Engineer: The target is a putative addiction module antidote protein from Chloroflexota: MELKKFDVIDFLDSDEALVEYLNAALAENDPKYFAKALGNVARAKGMSSVSEVSGVGRQSLYRALSEEGNPRIDTLFKILEALNVRLAVTASG

The starting minibinder is: GDEEVLRRVPGDKKPFLRFVVEKMKRERGVDLSLSEAEALAKVEEIRPLVGEDMYEAMVLLVRFAHQ

Computed backbone of the complex, before any changes:
């Protein structure tokens, strides 16, 4: 079985796909998955562009969006704004 | 079902594979509790609605779910 062969970035070909992917990552309810997903989206958009628009330094951005990253909430919101997305809250099932 | 299968997938691919699961459900109500034959038949109906890479991902996920 070759589920490991897929590169997520190859499937992020529209803003709708990016949002659907981020929501799927949020559904895992694990900050490591969400940070990694944001990192994949940021790389698809361009790390230099996201850094410039968000005002988050490139090193800080890379670190915040790593599997070990734990960005402050204000840093997270700057990144989300640069990606043209917003968080919404829904009741957990 | 879907959550049981997603629990077994490679961890680094879990958010992506959940994205694939959600797309199958949205397009034709395909979920991984269906038999392999039923799920693959429905995925074939989805094929003209998605790109070939997504179709391949759906087929591989259905087959993974039933091994």
């Amino acid at each position: 079985m070759e589920l490991k062969k897929f590169d997520v970035i190859d499937f992020l070909d529209s803003d709708e796909a990016l949002v659907e992917y981020l929501n799927a990552a949020l559904a895992e309810n694990d900050p490591k998955y969400f940070a990694k997903a944001l990192g994949n989206v940021a790389r698809a958009k361009g790390m230099s562009s996201v850094s410039e628009v968000s005002g988050v330094g490139r090193q800080s951005l890379y670190r915040a969006l790593s599997e070990e990253g734990n960005p402050r909430i204000d840093t997270l919101f700057k990144i989300l704004e640069a990606l043209n997305v917003r968080l919404a809250v829904t009741a957990s099932g | 079902g879907d959550e049981e299968v997603l629990r077994r997938v490679p961890g680094d691919k879990k958010p992506f594979l959940r994205f694939v699961v959600e797309k199958m459900k949205r397009e034709r109500g395909v979920d991984l509790s269906l038999s392999e034959a039923e799920a693959l038949a429905k995925v074939e109906e989805i094929r003209p609605l998605v790109g070939e890479d997504m179709y391949e991902a759906m087929v591989l996920l259905v087959r993974f779910a039933h091994q």

Analyst: All structures and effects on binding here are computed predictions, not measurements.

Engineer: Is the binder's K14G/A57L mutant predicted to bind less well than the start?

Analyst: Yes, less well. Binder Lys14 lay against target Glu28 and Tyr33, and binder Ala57 against target Phe6. The mutant cannot be placed reliably. Glycine may cost packing and helix stability, or leucine may crowd the interface.

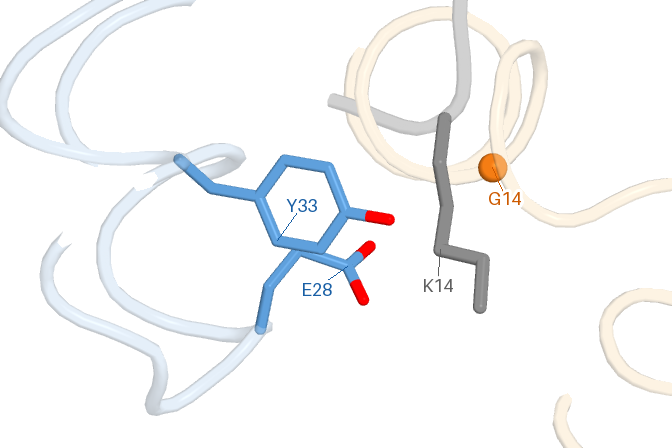
K14G overlaid on the earlier pose, with the old side chain gray, the new residue orange, and target Glu28 and Tyr33 blue. Dashes in these pictures mark polar contacts in a single prediction; the text follows the consensus of the predictions, so the two can differ.

Engineer: Is D12F a poorer predicted binder than the running best?

Analyst: Yes, poorer. The binder's loop residue Asp12 had no stable target contact, and the mutant's placement is uncertain, so contacts don't explain this.

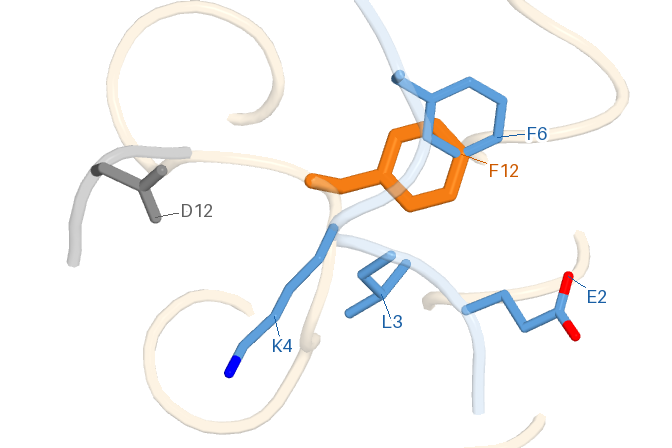
D12F overlaid on the earlier pose, with target Glu2, Leu3, Lys4 and Phe6.

Engineer: Is K14D/F64I expected to bind worse?

Analyst: Yes, worse, with no dependable binding arrangement. Aspartate may repel target Glu28, while isoleucine may cover target Met1 and Leu3 less well than binder Phe64 did. The effects can't be separated.

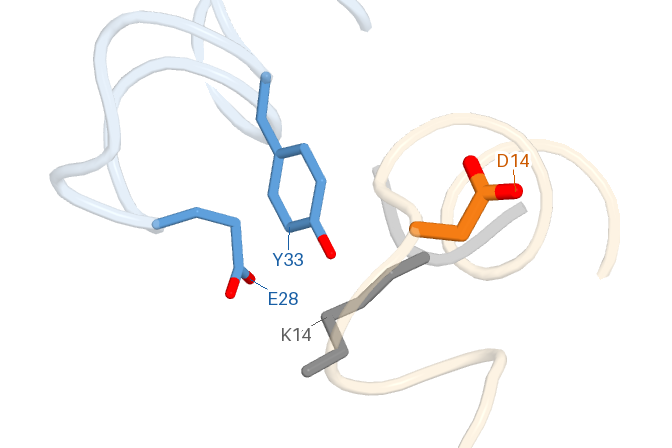
K14D with target Glu28 and Tyr33.

Engineer: Is L17Y predicted to bind less well?

Analyst: No, far better, and it becomes the running best. Binder Leu17 touched only target Leu3. Tyrosine keeps that contact, reaches target Phe6 and hydrogen-bonds to the backbone of target Lys4. A ring with a polar tip seems to suit this loop, which offers both greasy side chains and exposed backbone.

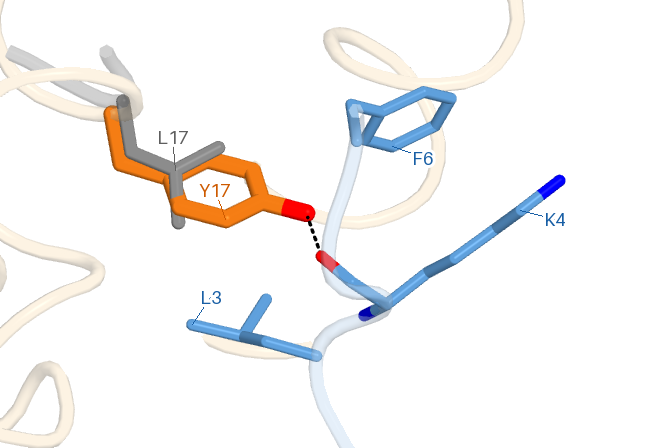
L17Y with target Leu3, Lys4 and Phe6.

Engineer: Is F16L a poorer binder in the predictions?

Analyst: Yes, poorer. Leucine meets the same target residues as binder Phe16: Phe6, Val8 and Phe11. The larger ring probably fills this aromatic patch more fully.

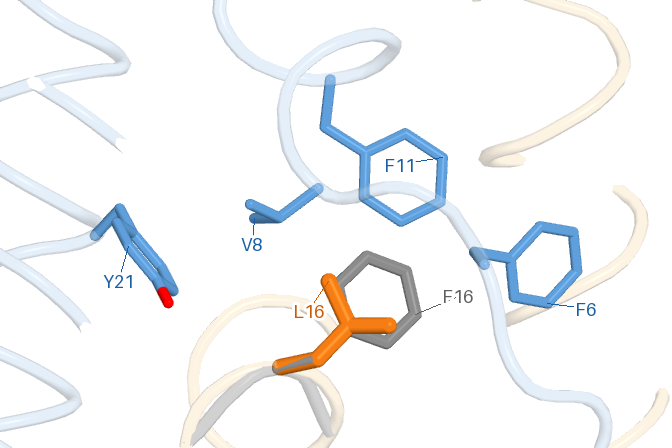
F16L with target Phe6, Val8, Phe11 and Tyr21.

Engineer: Should we expect K23M to bind worse?

Analyst: Yes, worse. Binder Lys23 formed a salt bridge with target Glu20, which neutral methionine only grazes. Losing that charge pair is the likely cost.

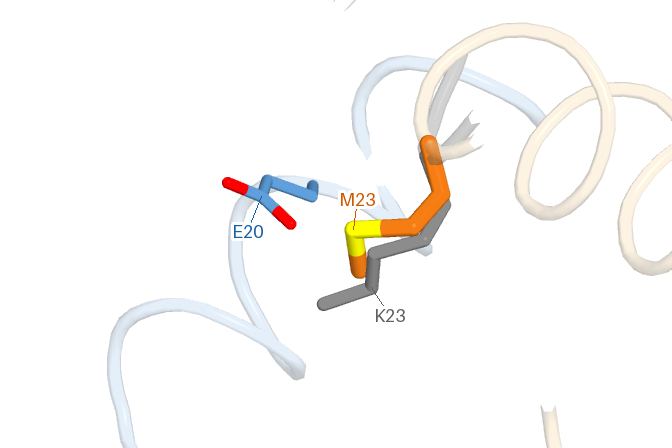
K23M with target Glu20.

Engineer: Does D53K bind less well in the model?

Analyst: No, better, so it joins L17Y in the running best. Binder Asp53 rested on target Phe11. Lysine does too, and also lies along target Asp10 and hydrogen-bonds to its backbone. Removing a negative charge near that acid plausibly helps.

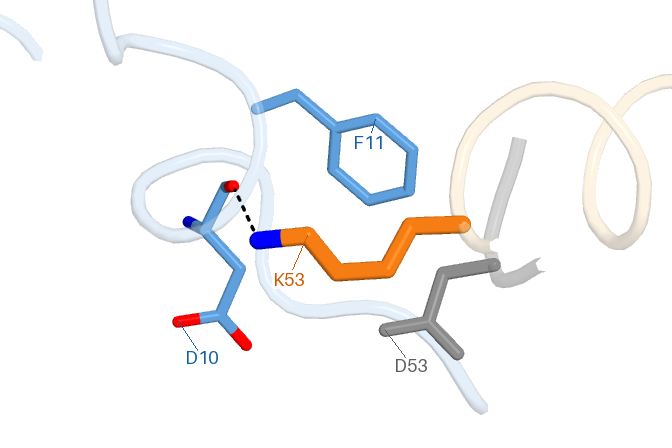
D53K with target Asp10 and Phe11.

Engineer: Is D12F/K13Q a poorer predicted binder?

Analyst: No, a better one, and both mutations carry forward. Binder Asp12 only brushed target Tyr33 and Glu67, whereas phenylalanine nestles among target Lys32, Tyr33, Lys36 and Glu67. Binder position 13 shifts from target Lys4 to Lys5. The added packing may help, but D12F alone hurt the starting design, so any benefit seems to depend on K13Q or the mutations already kept.

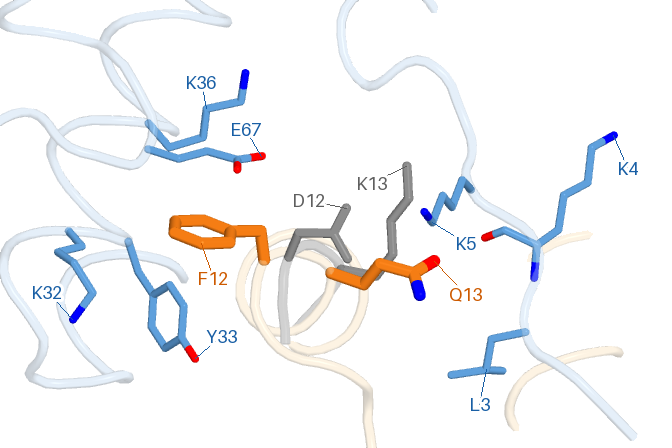
D12F/K13Q with target Lys4, Lys5, Lys32, Tyr33, Lys36 and Glu67.

Engineer: Is K53H expected to bind worse?

Analyst: No, about equally, and lysine stays. Histidine still touches target Asp10 and Phe11 but lacks the salt bridge that binder Lys53 now makes with that aspartate. This suggests that packing without a negative charge matters more than the bridge.

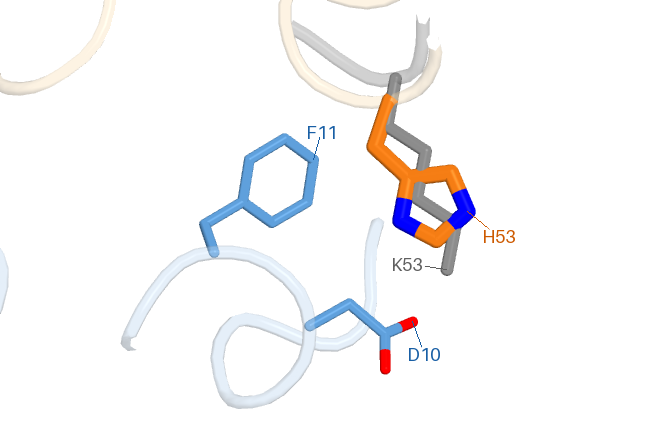
K53H with target Asp10 and Phe11.

Engineer: Is L60W predicted to bind less well than the running best?

Analyst: Yes, far less well. Binder Leu60 sat against target Met1, Lys4 and Phe6. Tryptophan adds target Leu3 and a hydrogen bond to the backbone of target Glu2, but binder Val9 and Phe64 both lose hold of that leucine. The bulky ring may displace its neighbours.

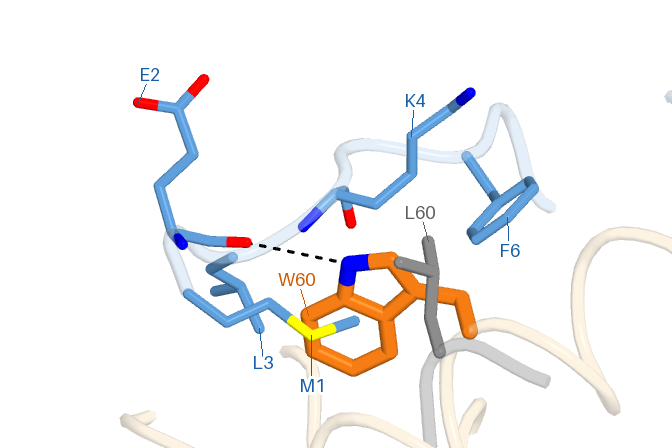
L60W with target Met1, Glu2, Leu3, Lys4 and Phe6.

Engineer: Is F64L modelled as a poorer binder?

Analyst: Yes, much poorer. Both side chains touch target Leu3, so the contacts alone don't explain it. Perhaps the ring covers that residue better or supports the binder's own fold.

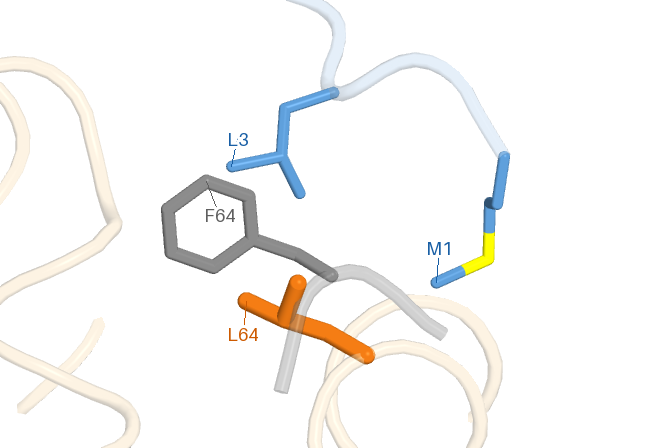
F64L with target Met1 and Leu3.

Engineer: Should we expect R18M to bind worse?

Analyst: Yes, far worse. Like binder Arg18, methionine lies across target Ala24, Ala27 and Glu28, but it cannot form the salt bridge to the glutamate. Binder Lys14 picks up a bridge there, apparently without making up for arginine's.

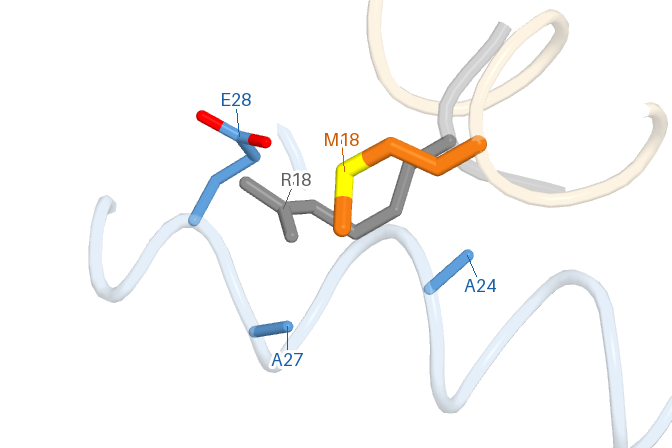
R18M with target Ala24, Ala27 and Glu28.

Engineer: Does K14Y bind less well in the predictions?

Analyst: Yes, far less well. Binder Lys14 lay against target Glu28 and Tyr33, and the mutant has no trustworthy placement. A flexible, positive side chain may suit that spot, which would also fit the glycine and aspartate double mutants.

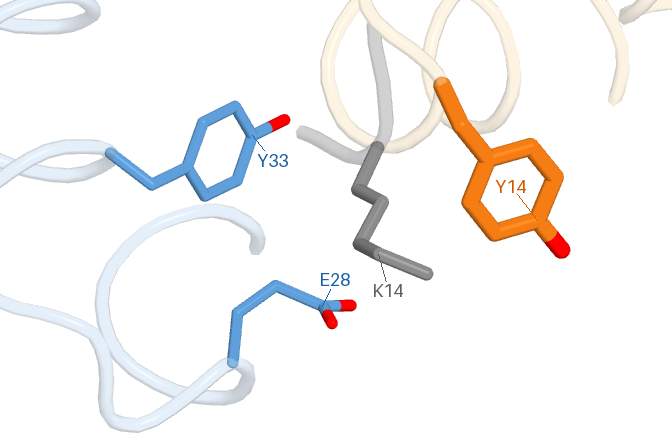
K14Y with target Glu28 and Tyr33.

Engineer: Is R26A a poorer predicted binder?

Analyst: No, an equivalent one, and the running best is unchanged. Alanine gives up binder Arg26's packing and salt bridge with target Glu20. Binder Lys23, unpaired in the running best, resumes its bridge there and may compensate.

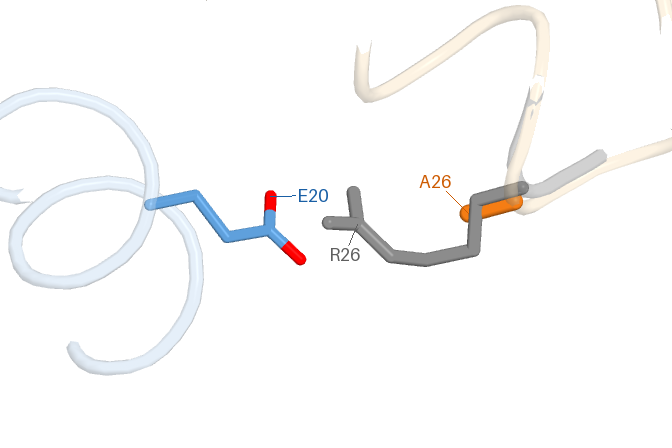
R26A with target Glu20.

Engineer: Is F12Y/E56V expected to bind worse?

Analyst: Yes, worse. Tyrosine keeps binder Phe12's partners except target Lys36. Valine loses binder Glu56's salt bridge to target Lys4 and most of its contact with target Phe6. Either mutation could be responsible.

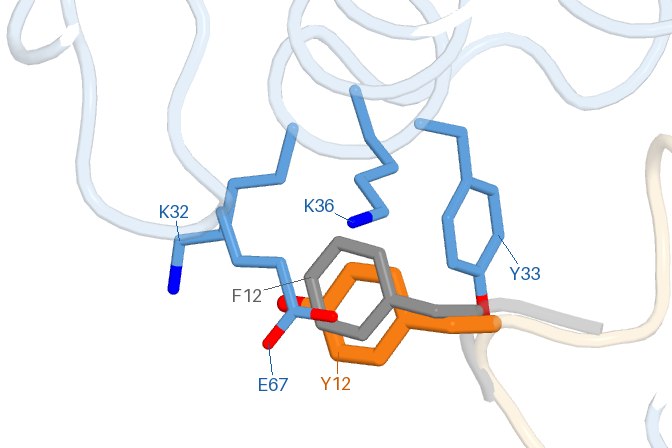
F12Y with target Lys32, Tyr33, Lys36 and Glu67.

Engineer: Is G11Y/R63K predicted to bind less well?

Analyst: Yes, less well. Binder Gly11 scarcely reached target Tyr33, while tyrosine leans on it and adds a backbone hydrogen bond. However, binder Phe12 loses target Lys32, Tyr33 and Lys36. Binder position 63 touches target Met1 either way. The adjacent rings may compete, though R63K could contribute.

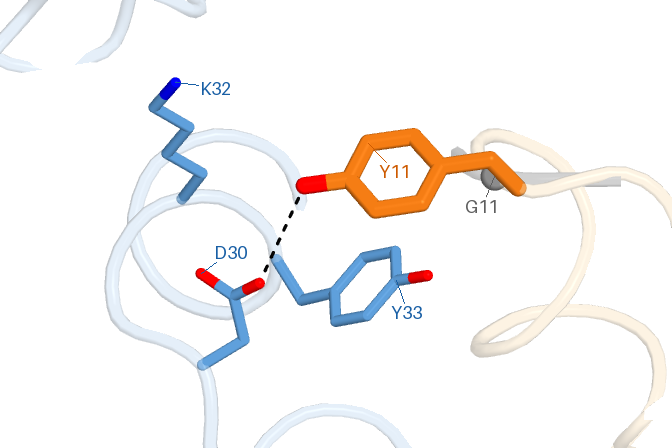
G11Y with target Asp30, Lys32 and Tyr33.

Engineer: Which design is best overall?

Analyst: D12F/K13Q/L17Y/D53K, predicted to bind far better than the start, with a confidently modelled interface: GDEEVLRRVPGFQKPFYRFVVEKMKRERGVDLSLSEAEALAKVEEIRPLVGEKMYEAMVLLVRFAHQ

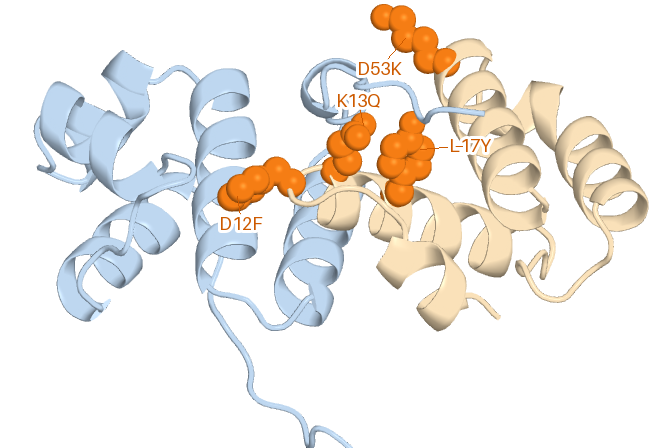
The final complex, with the target pale blue, the binder pale orange and the side chains changed from the start as orange spheres.

Engineer: What does this target want from a binder?

Analyst: The predictions favor aromatic side chains against its hydrophobic N-terminal stretch: binder Phe16 on target Phe6, Val8 and Phe11, binder Phe64 on target Leu3, and binder Tyr17 combining packing with a hydrogen bond to the target's backbone. In the final design, binder Phe12 also covers the patch around target Tyr33.

They also favor positive residues facing the target's acids: binder Arg18 and Lys14 at target Glu28, and a partner such as binder Lys23 for target Glu20. Beside target Asp10, binder position 53 does well with lysine or histidine.

On the binder, they argue against aspartate at 53, shrinking the rings at 16 or 64, replacing Lys14 or Arg18, and adding bulk at 60 or possibly 11, where new contacts come at the expense of existing ones.